# Mutating a nanobody against an SseB family protein

Target, an SseB family protein from Streptacidiphilus: MYAGRTAPGCLMDTFRRAVLLCPTEDREPLAVDDRGITWLLAFTTPAALARWAVARGDGAAPWEFARIDGARLLDVAAPEAGSPCGVAVDVGSDRPLLLPPVRGIVPDRVAVDEKNGAIAARRRVGL

Starting nanobody, numbered sequentially along the chain: QVQLQESGGGLVQPGGSLRLSCAASGTLSDIYGIGWYRQAPGKERELVASIFLSRFIFYAESVEGRFTISRDNVKNTLYLQMNSLKPEDTAMYYCRDYNSGSWGQGTQVTVSS

Predicted complex (target, then binder):
């Protein structure tokens, strides 16, 4: 499923092969922090990116972005954040998708489940 | 598991206002995405408004400018302020937690003259 739910394995394969548009500022991927988790922003289409940019009120200036495949976002970018880090896809739309930093989504060495998971990084049985 | 309880519905005249509440038991502070949906008789359930990661807000075109979604972290409650209500806003309103997929039981809003 979508709209903020963790995706099943076949959707994960599709995401990992997809090329995402990731806005940057000063050559760094944009992220937001929420309750101890860093969320890298990624967009599936130029229209989704543009909608987000307009909603911020920054639509007059062109946004720089990088094209990054989903596997690299999950296996390289998120682990390099230095904190628990997931990917938030198509935020500001009617169909956002959260990919939290848990086992099965990010490499185990940076996953937060099975610790004292106070950040709602719940046991992955339901994710 | 998050359990959701809507309240605040009722009967109101056109042009009136209502504030819906969605109280959660358990881990509402862990809800990164939540939306308000509505279903009028004979129609499909439709997304009205959502807030994601406490800051990314979406409104359906039919309610933009009239409805406002907000959150009270102290009360562990999300709100939908509905102003300038119209008869076409009549529906059962549900909140949904996107992380768990849970729905509330709904609260009825009726706008009639």

All structures and binding changes here are computational predictions, not experimental observations.

1. The first mutant changes the nanobody's arginine 55 to proline and phenylalanine 58 to tyrosine. Predicted outcome: loss of affinity relative to the starting design, which remains the reference. In CDR2, Arg55 lies against the target's Val32, and Phe58 against its Ser93 and Asp94. The mutant cannot be placed reliably, but proline may distort the loop by restricting its backbone.

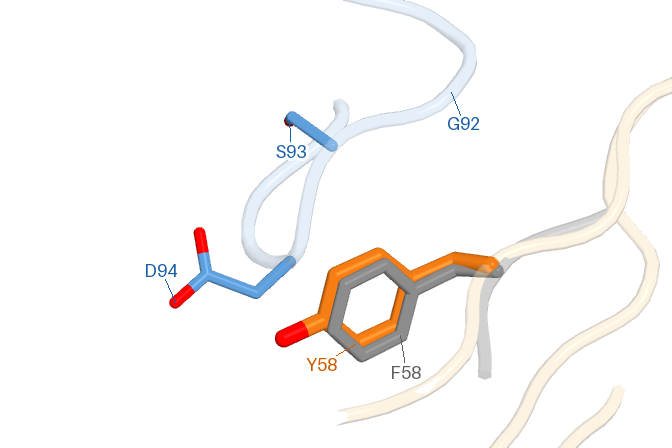
Phenylalanine 58 to tyrosine near target Gly92, Ser93 and Asp94, with the old side chain gray, the new one orange and target residues blue. The close-ups each come from a single predicted structure, whose polar contacts are dashed; some don't hold up in repeat predictions, and the text doesn't count them.

2. Changing serine 50 to aspartate, phenylalanine 52 to isoleucine and serine 54 to isoleucine appears to impair predicted binding. In the reference, Phe52 rests on target Pro96 and Leu98, while both serines only graze the surface. The new binding geometry is uncertain, so none of these CDR2 mutations can be singled out.

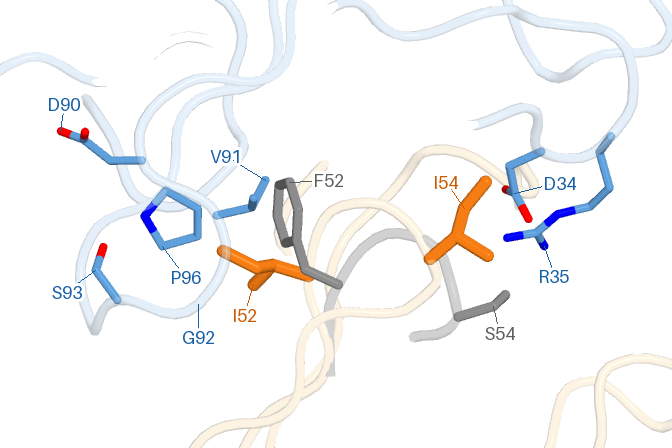
Phenylalanine 52 and serine 54 to isoleucine, overlaid on the reference pose near target Asp34, Arg35 and Pro96.

3. In simulations of the complex, the mutant with phenylalanine 52 to threonine, arginine 55 to threonine and glycine 101 to asparagine is predicted to bind less favorably than the reference. No dependable structure emerges. The short threonines may give up contact with target Pro96, Leu98 and Val32, whereas Gly101 in CDR3 has no stable contact to lose.

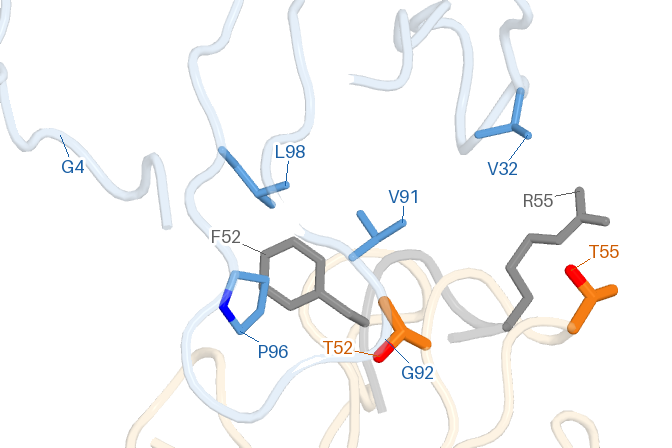
Phenylalanine 52 and arginine 55 to threonine, near target Val32, Pro96 and Leu98.

4. Next come phenylalanine 52 to arginine and phenylalanine 56 to histidine. The prediction is a loss of affinity, with the pose unresolved. Phe56 normally sits among target Val32, Leu41, Trp52 and Val91. Both rings cover hydrophobic surface, where polar replacements would probably shed water without finding new partners.

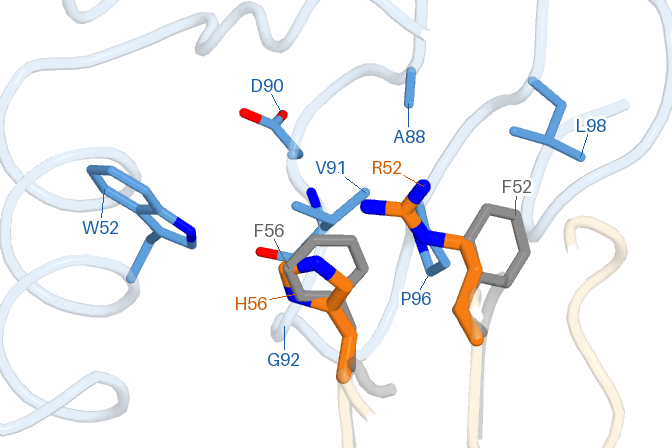
Phenylalanine 52 to arginine and phenylalanine 56 to histidine, overlaid on the reference pose near target Trp52, Val91 and Pro96.

5. Mutating isoleucine 31 to aspartate and arginine 96 to tryptophan appears to weaken modelled binding. Ile31 in CDR1 hydrogen-bonds to target Arg35 through backbone, and Arg96 in CDR3 makes no lasting contact. With no trustworthy mutant structure, these contacts leave the loss unexplained.

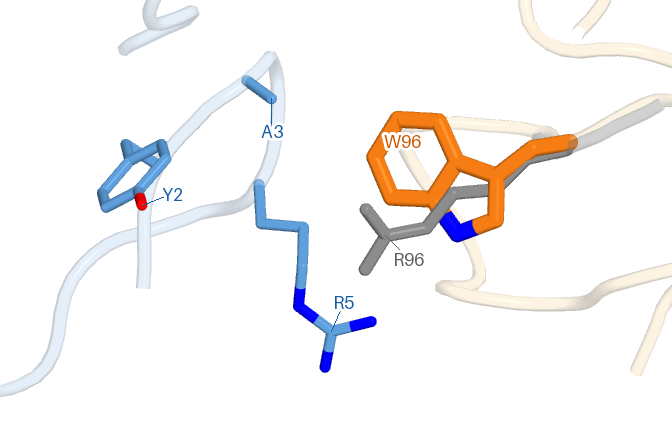
Arginine 96 to tryptophan, overlaid on the reference pose near target Tyr2, Ala3 and Arg5.

6. With serine 29 to tryptophan and leucine 53 to histidine, the nanobody is expected to bind less favorably than the reference. Ser29 only brushes target Arg35, but Leu53 nestles against target Asp34, Trp39 and Leu98. The mutant's placement is unclear, though a polar ring may suit this largely hydrophobic spot poorly.

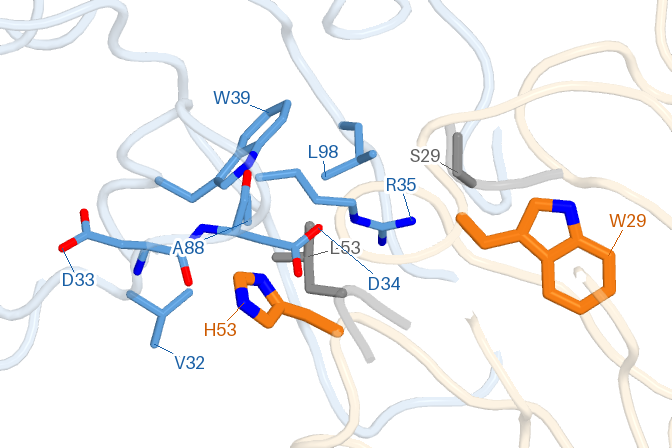
Leucine 53 to histidine and serine 29 to tryptophan, overlaid on the reference pose near target Arg35, Trp39 and Leu98.

7. This mutant pairs leucine 53 to proline with phenylalanine 58 to tyrosine. Predicted outcome: lower affinity, and no settled pose. Proline could shorten the reach toward target Trp39 and strain CDR2. As in the first mutant, Tyr58 comes with a new proline, so the added hydroxyl's own effect is unknown.

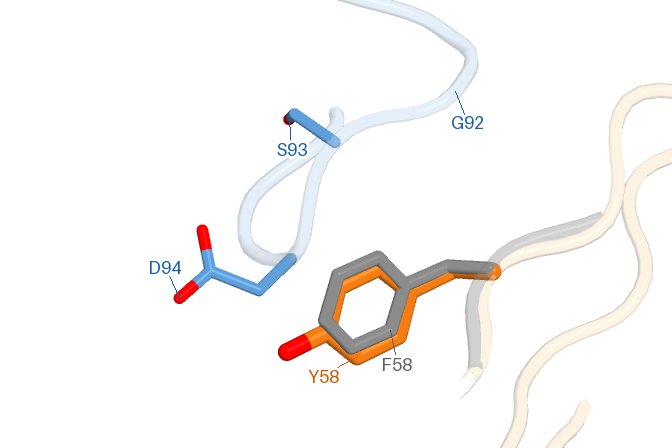
Phenylalanine 58 to tyrosine, overlaid on the reference pose near target Gly92, Ser93 and Asp94.

8. Changing aspartate 30 to glycine, isoleucine 31 to leucine and tyrosine 32 to glycine appears to impair computed binding. Asp30 and Ile31 lie by target Arg35, and Tyr32 covers target Asp34, Arg35 and Leu98. The complex is poorly defined, but removing that ring and adding two flexible glycines plausibly loosens CDR1.

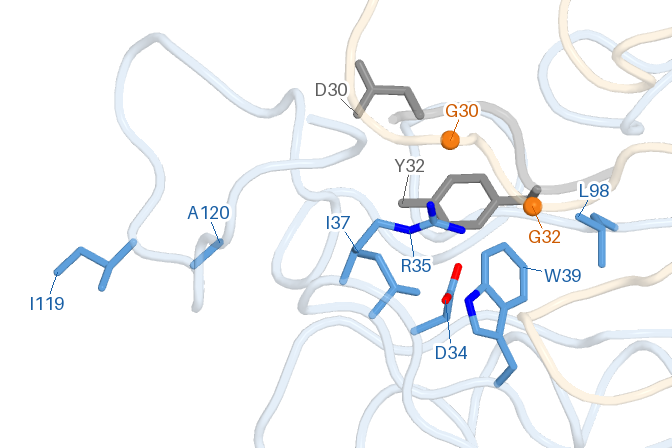
Tyrosine 32 and aspartate 30 to glycine, near target Asp34, Arg35 and Leu98.

9. In simulations, the mutant with serine 50 to aspartate, leucine 53 to arginine and asparagine 99 to serine has less favorable computed binding than the reference. Ser50 and Asn99 have only glancing contacts, with target Ser93 and Leu98 respectively. Replacing the well-packed Leu53 with a charge is a possible cause, though there is no reliable pose to check.

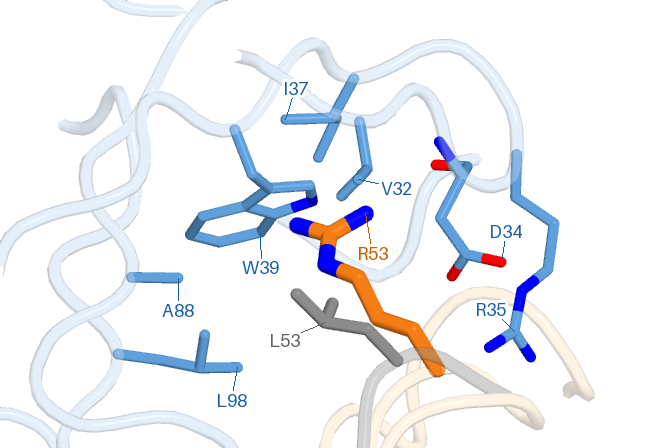
Leucine 53 to arginine, overlaid on the reference pose near target Asp34, Trp39 and Leu98.

10. The next mutations are serine 29 to alanine and asparagine 99 to tyrosine. Predicted outcome: a large gain of affinity, making this the new reference. Ala29 gives up a faint contact with target Arg35. Where Asn99 skimmed target Leu98, Tyr99 lies against target Ile37, Trp39 and Pro100, probably helping by covering nonpolar surface. The nanobody also shifts: Tyr32 gains target Ile37 and a hydrogen bond to the Arg35 backbone, while Leu53 trades target Leu98 for Val32.

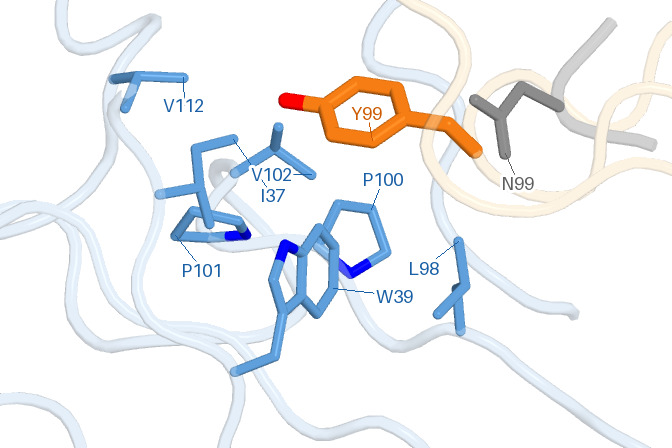
Asparagine 99 to tyrosine, near target Ile37, Trp39 and Pro100.

11. Mutating arginine 55 to tryptophan and phenylalanine 56 to isoleucine appears to impair predicted binding severely. Arg55 is only lightly engaged in this reference, whereas Phe56 presses on target Val32, Trp52 and Val91. The mutant's geometry is uncertain, but isoleucine may be too small to replace the ring, or Trp55 too bulky.

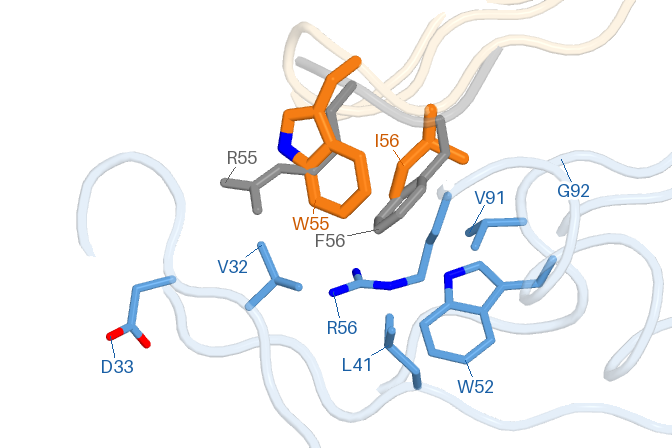
Phenylalanine 56 to isoleucine and arginine 55 to tryptophan, overlaid on the reference pose near target Val32, Trp52 and Val91.

12. With isoleucine 31 to leucine and phenylalanine 52 to isoleucine, the nanobody is predicted to bind more favorably and becomes the reference. Leu31 keeps the backbone hydrogen bond to target Arg35, and Ile52 retains target Val91 and Pro96 but releases Leu98. Asp30 gains a backbone hydrogen bond to target Arg35, and Arg55 settles onto target Val32, suggesting subtly better seating of the loops. Both mutations appeared earlier in losing combinations, so a combined result need not condemn each member.

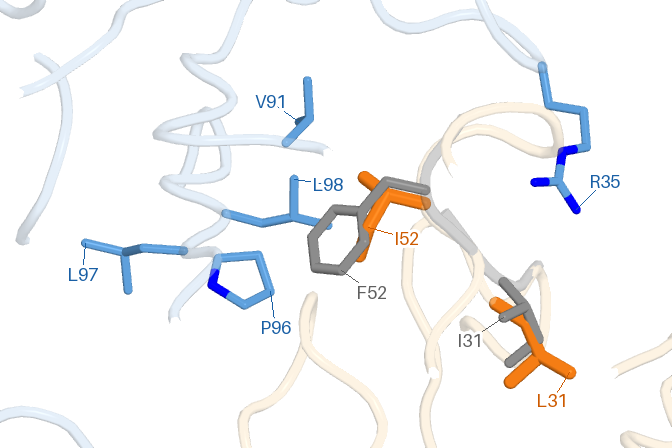
Phenylalanine 52 to isoleucine and isoleucine 31 to leucine, near target Arg35, Val91 and Pro96.

13. This mutant combines leucine 53 to serine, tyrosine 98 to tryptophan and glycine 101 to aspartate. The prediction is a large loss of affinity, without a dependable pose. Leu53 contacts target Val32 and Trp39, Tyr98 in CDR3 contacts target Pro96 and Leu98, and Gly101 is peripheral. Shrinking one packed side chain and enlarging another may spoil the fit.

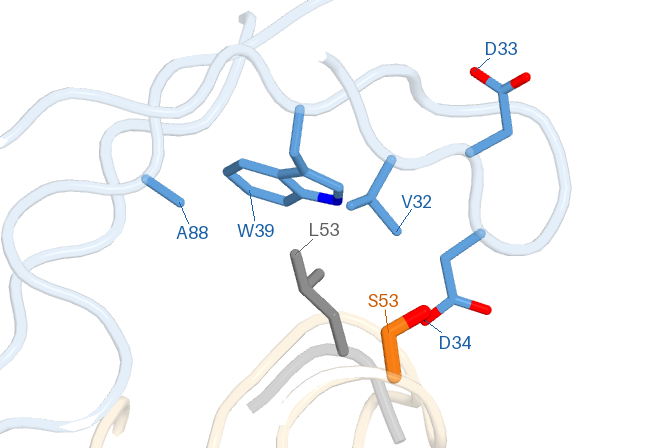
Leucine 53 to serine, near target Val32, Asp34 and Trp39.

14. Changing leucine 31 to isoleucine, isoleucine 52 to phenylalanine and serine 54 to aspartate appears to weaken modelled binding sharply. The first two restore the previous reference, which had a defined pose that this mutant lacks. That points to Asp54, perhaps repelled by target Asp34, which Ser54 lightly touches.

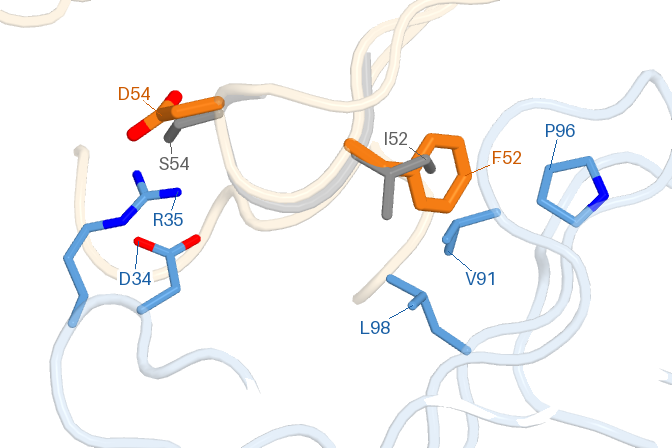
Isoleucine 52 to phenylalanine and serine 54 to aspartate, near target Asp34, Arg35 and Pro96.

15. In simulations, the mutant with leucine 28 to phenylalanine and leucine 53 to serine is predicted to bind far less favorably than the reference. Unlike Leu28, Phe28 reaches the target, at Val102 and Asp113, but Ser53 exchanges target Val32 and Trp39 for Asp34. The pose moves: Ile52 loses target Pro96, Phe58 leaves target Ser93 and Asp94 for Trp52 and Ala55, and framework Tyr37 hydrogen-bonds to the target's Asp94 backbone. The new contacts apparently cannot offset the lost packing.

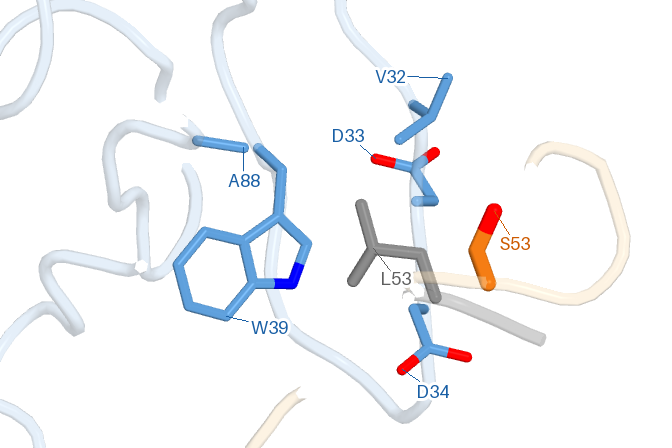
Leucine 53 to serine, near target Val32, Asp34 and Trp39.

16. Next are leucine 53 to methionine and tyrosine 98 to tryptophan. Predicted outcome: a large loss of affinity, with the complex unresolved. Both replacements keep nonpolar character, so shape may matter, either at target Val32 and Trp39 or at target Pro96 and Leu98.

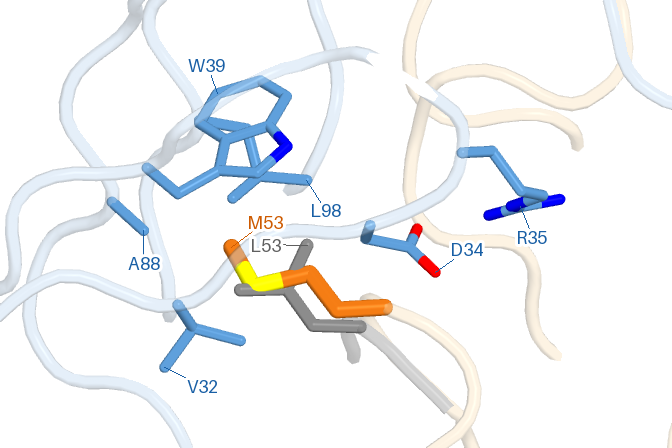
Leucine 53 to methionine, near target Val32, Trp39 and Leu98.

17. Mutating threonine 27 to serine, leucine 31 to phenylalanine and tyrosine 99 to tryptophan appears to improve predicted binding, and the mutant becomes the reference. Position 27 still makes no stable contact, and Phe31 preserves the backbone hydrogen bond to target Arg35. Trp99 keeps target Ile37, Trp39 and Pro100 and adds Pro101, Val102, Val112 and Arg122, while Arg55 gains a hydrogen bond to the target's Asp33 backbone. The larger ring is a likely contributor, though it is not tested alone.

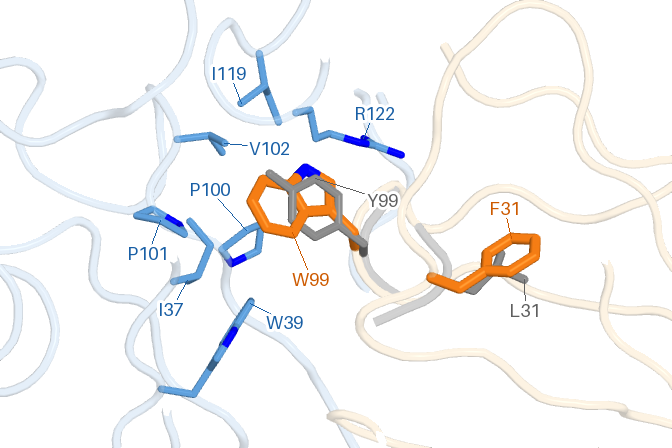
Tyrosine 99 to tryptophan and leucine 31 to phenylalanine, near target Ile37, Trp39, Pro100 and Arg122.

The best design overall is mutant 17, which carries Ser27, Ala29, Phe31, Ile52 and Trp99. It has a confidently modelled interface and far better predicted binding than the starting nanobody.

Final sequence: QVQLQESGGGLVQPGGSLRLSCAASGSLADFYGIGWYRQAPGKERELVASIILSRFIFYAESVEGRFTISRDNVKNTLYLQMNSLKPEDTAMYYCRDYWSGSWGQGTQVTVSS

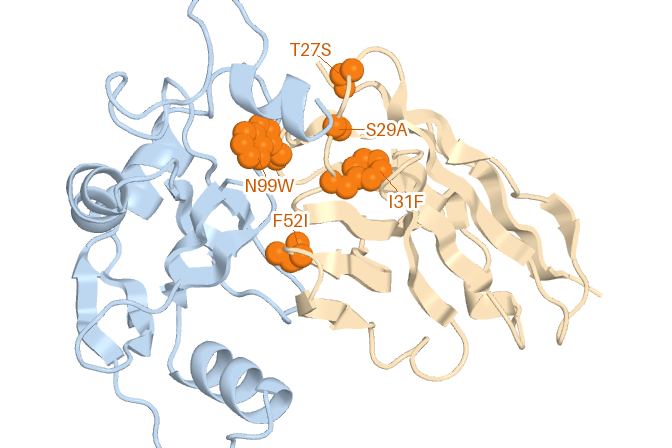
The final complex, with the target pale blue, the nanobody pale orange and side chains that differ from the start as orange spheres.

For this target, the predictions favor a large aromatic at nanobody position 99, covering target Ile37, Trp39 and the loop from Pro100 to Val102. They favor hydrophobic CDR2 side chains: Ile52 on target Val91 and Pro96, Leu53 on target Val32 and Trp39, and Phe56 beside target Leu41 and Trp52. The rings of Tyr32, Phe58 and Tyr98 extend this packing. Polar contacts complete it, with positions 30 to 32 hydrogen-bonding to target Arg35, Ser54 to target Asp34, and Arg55 to the target's Asp33 backbone. Position 31 accepts several hydrophobic side chains, consistent with a bond made through backbone.

The predictions disfavor replacing Leu53 or Phe56, placing polar residues at 52, proline in CDR2, aspartate at 50 or 54, glycine at 32 and tryptophan at 98. Because every mutant combines mutations, these position-by-position preferences remain inferences.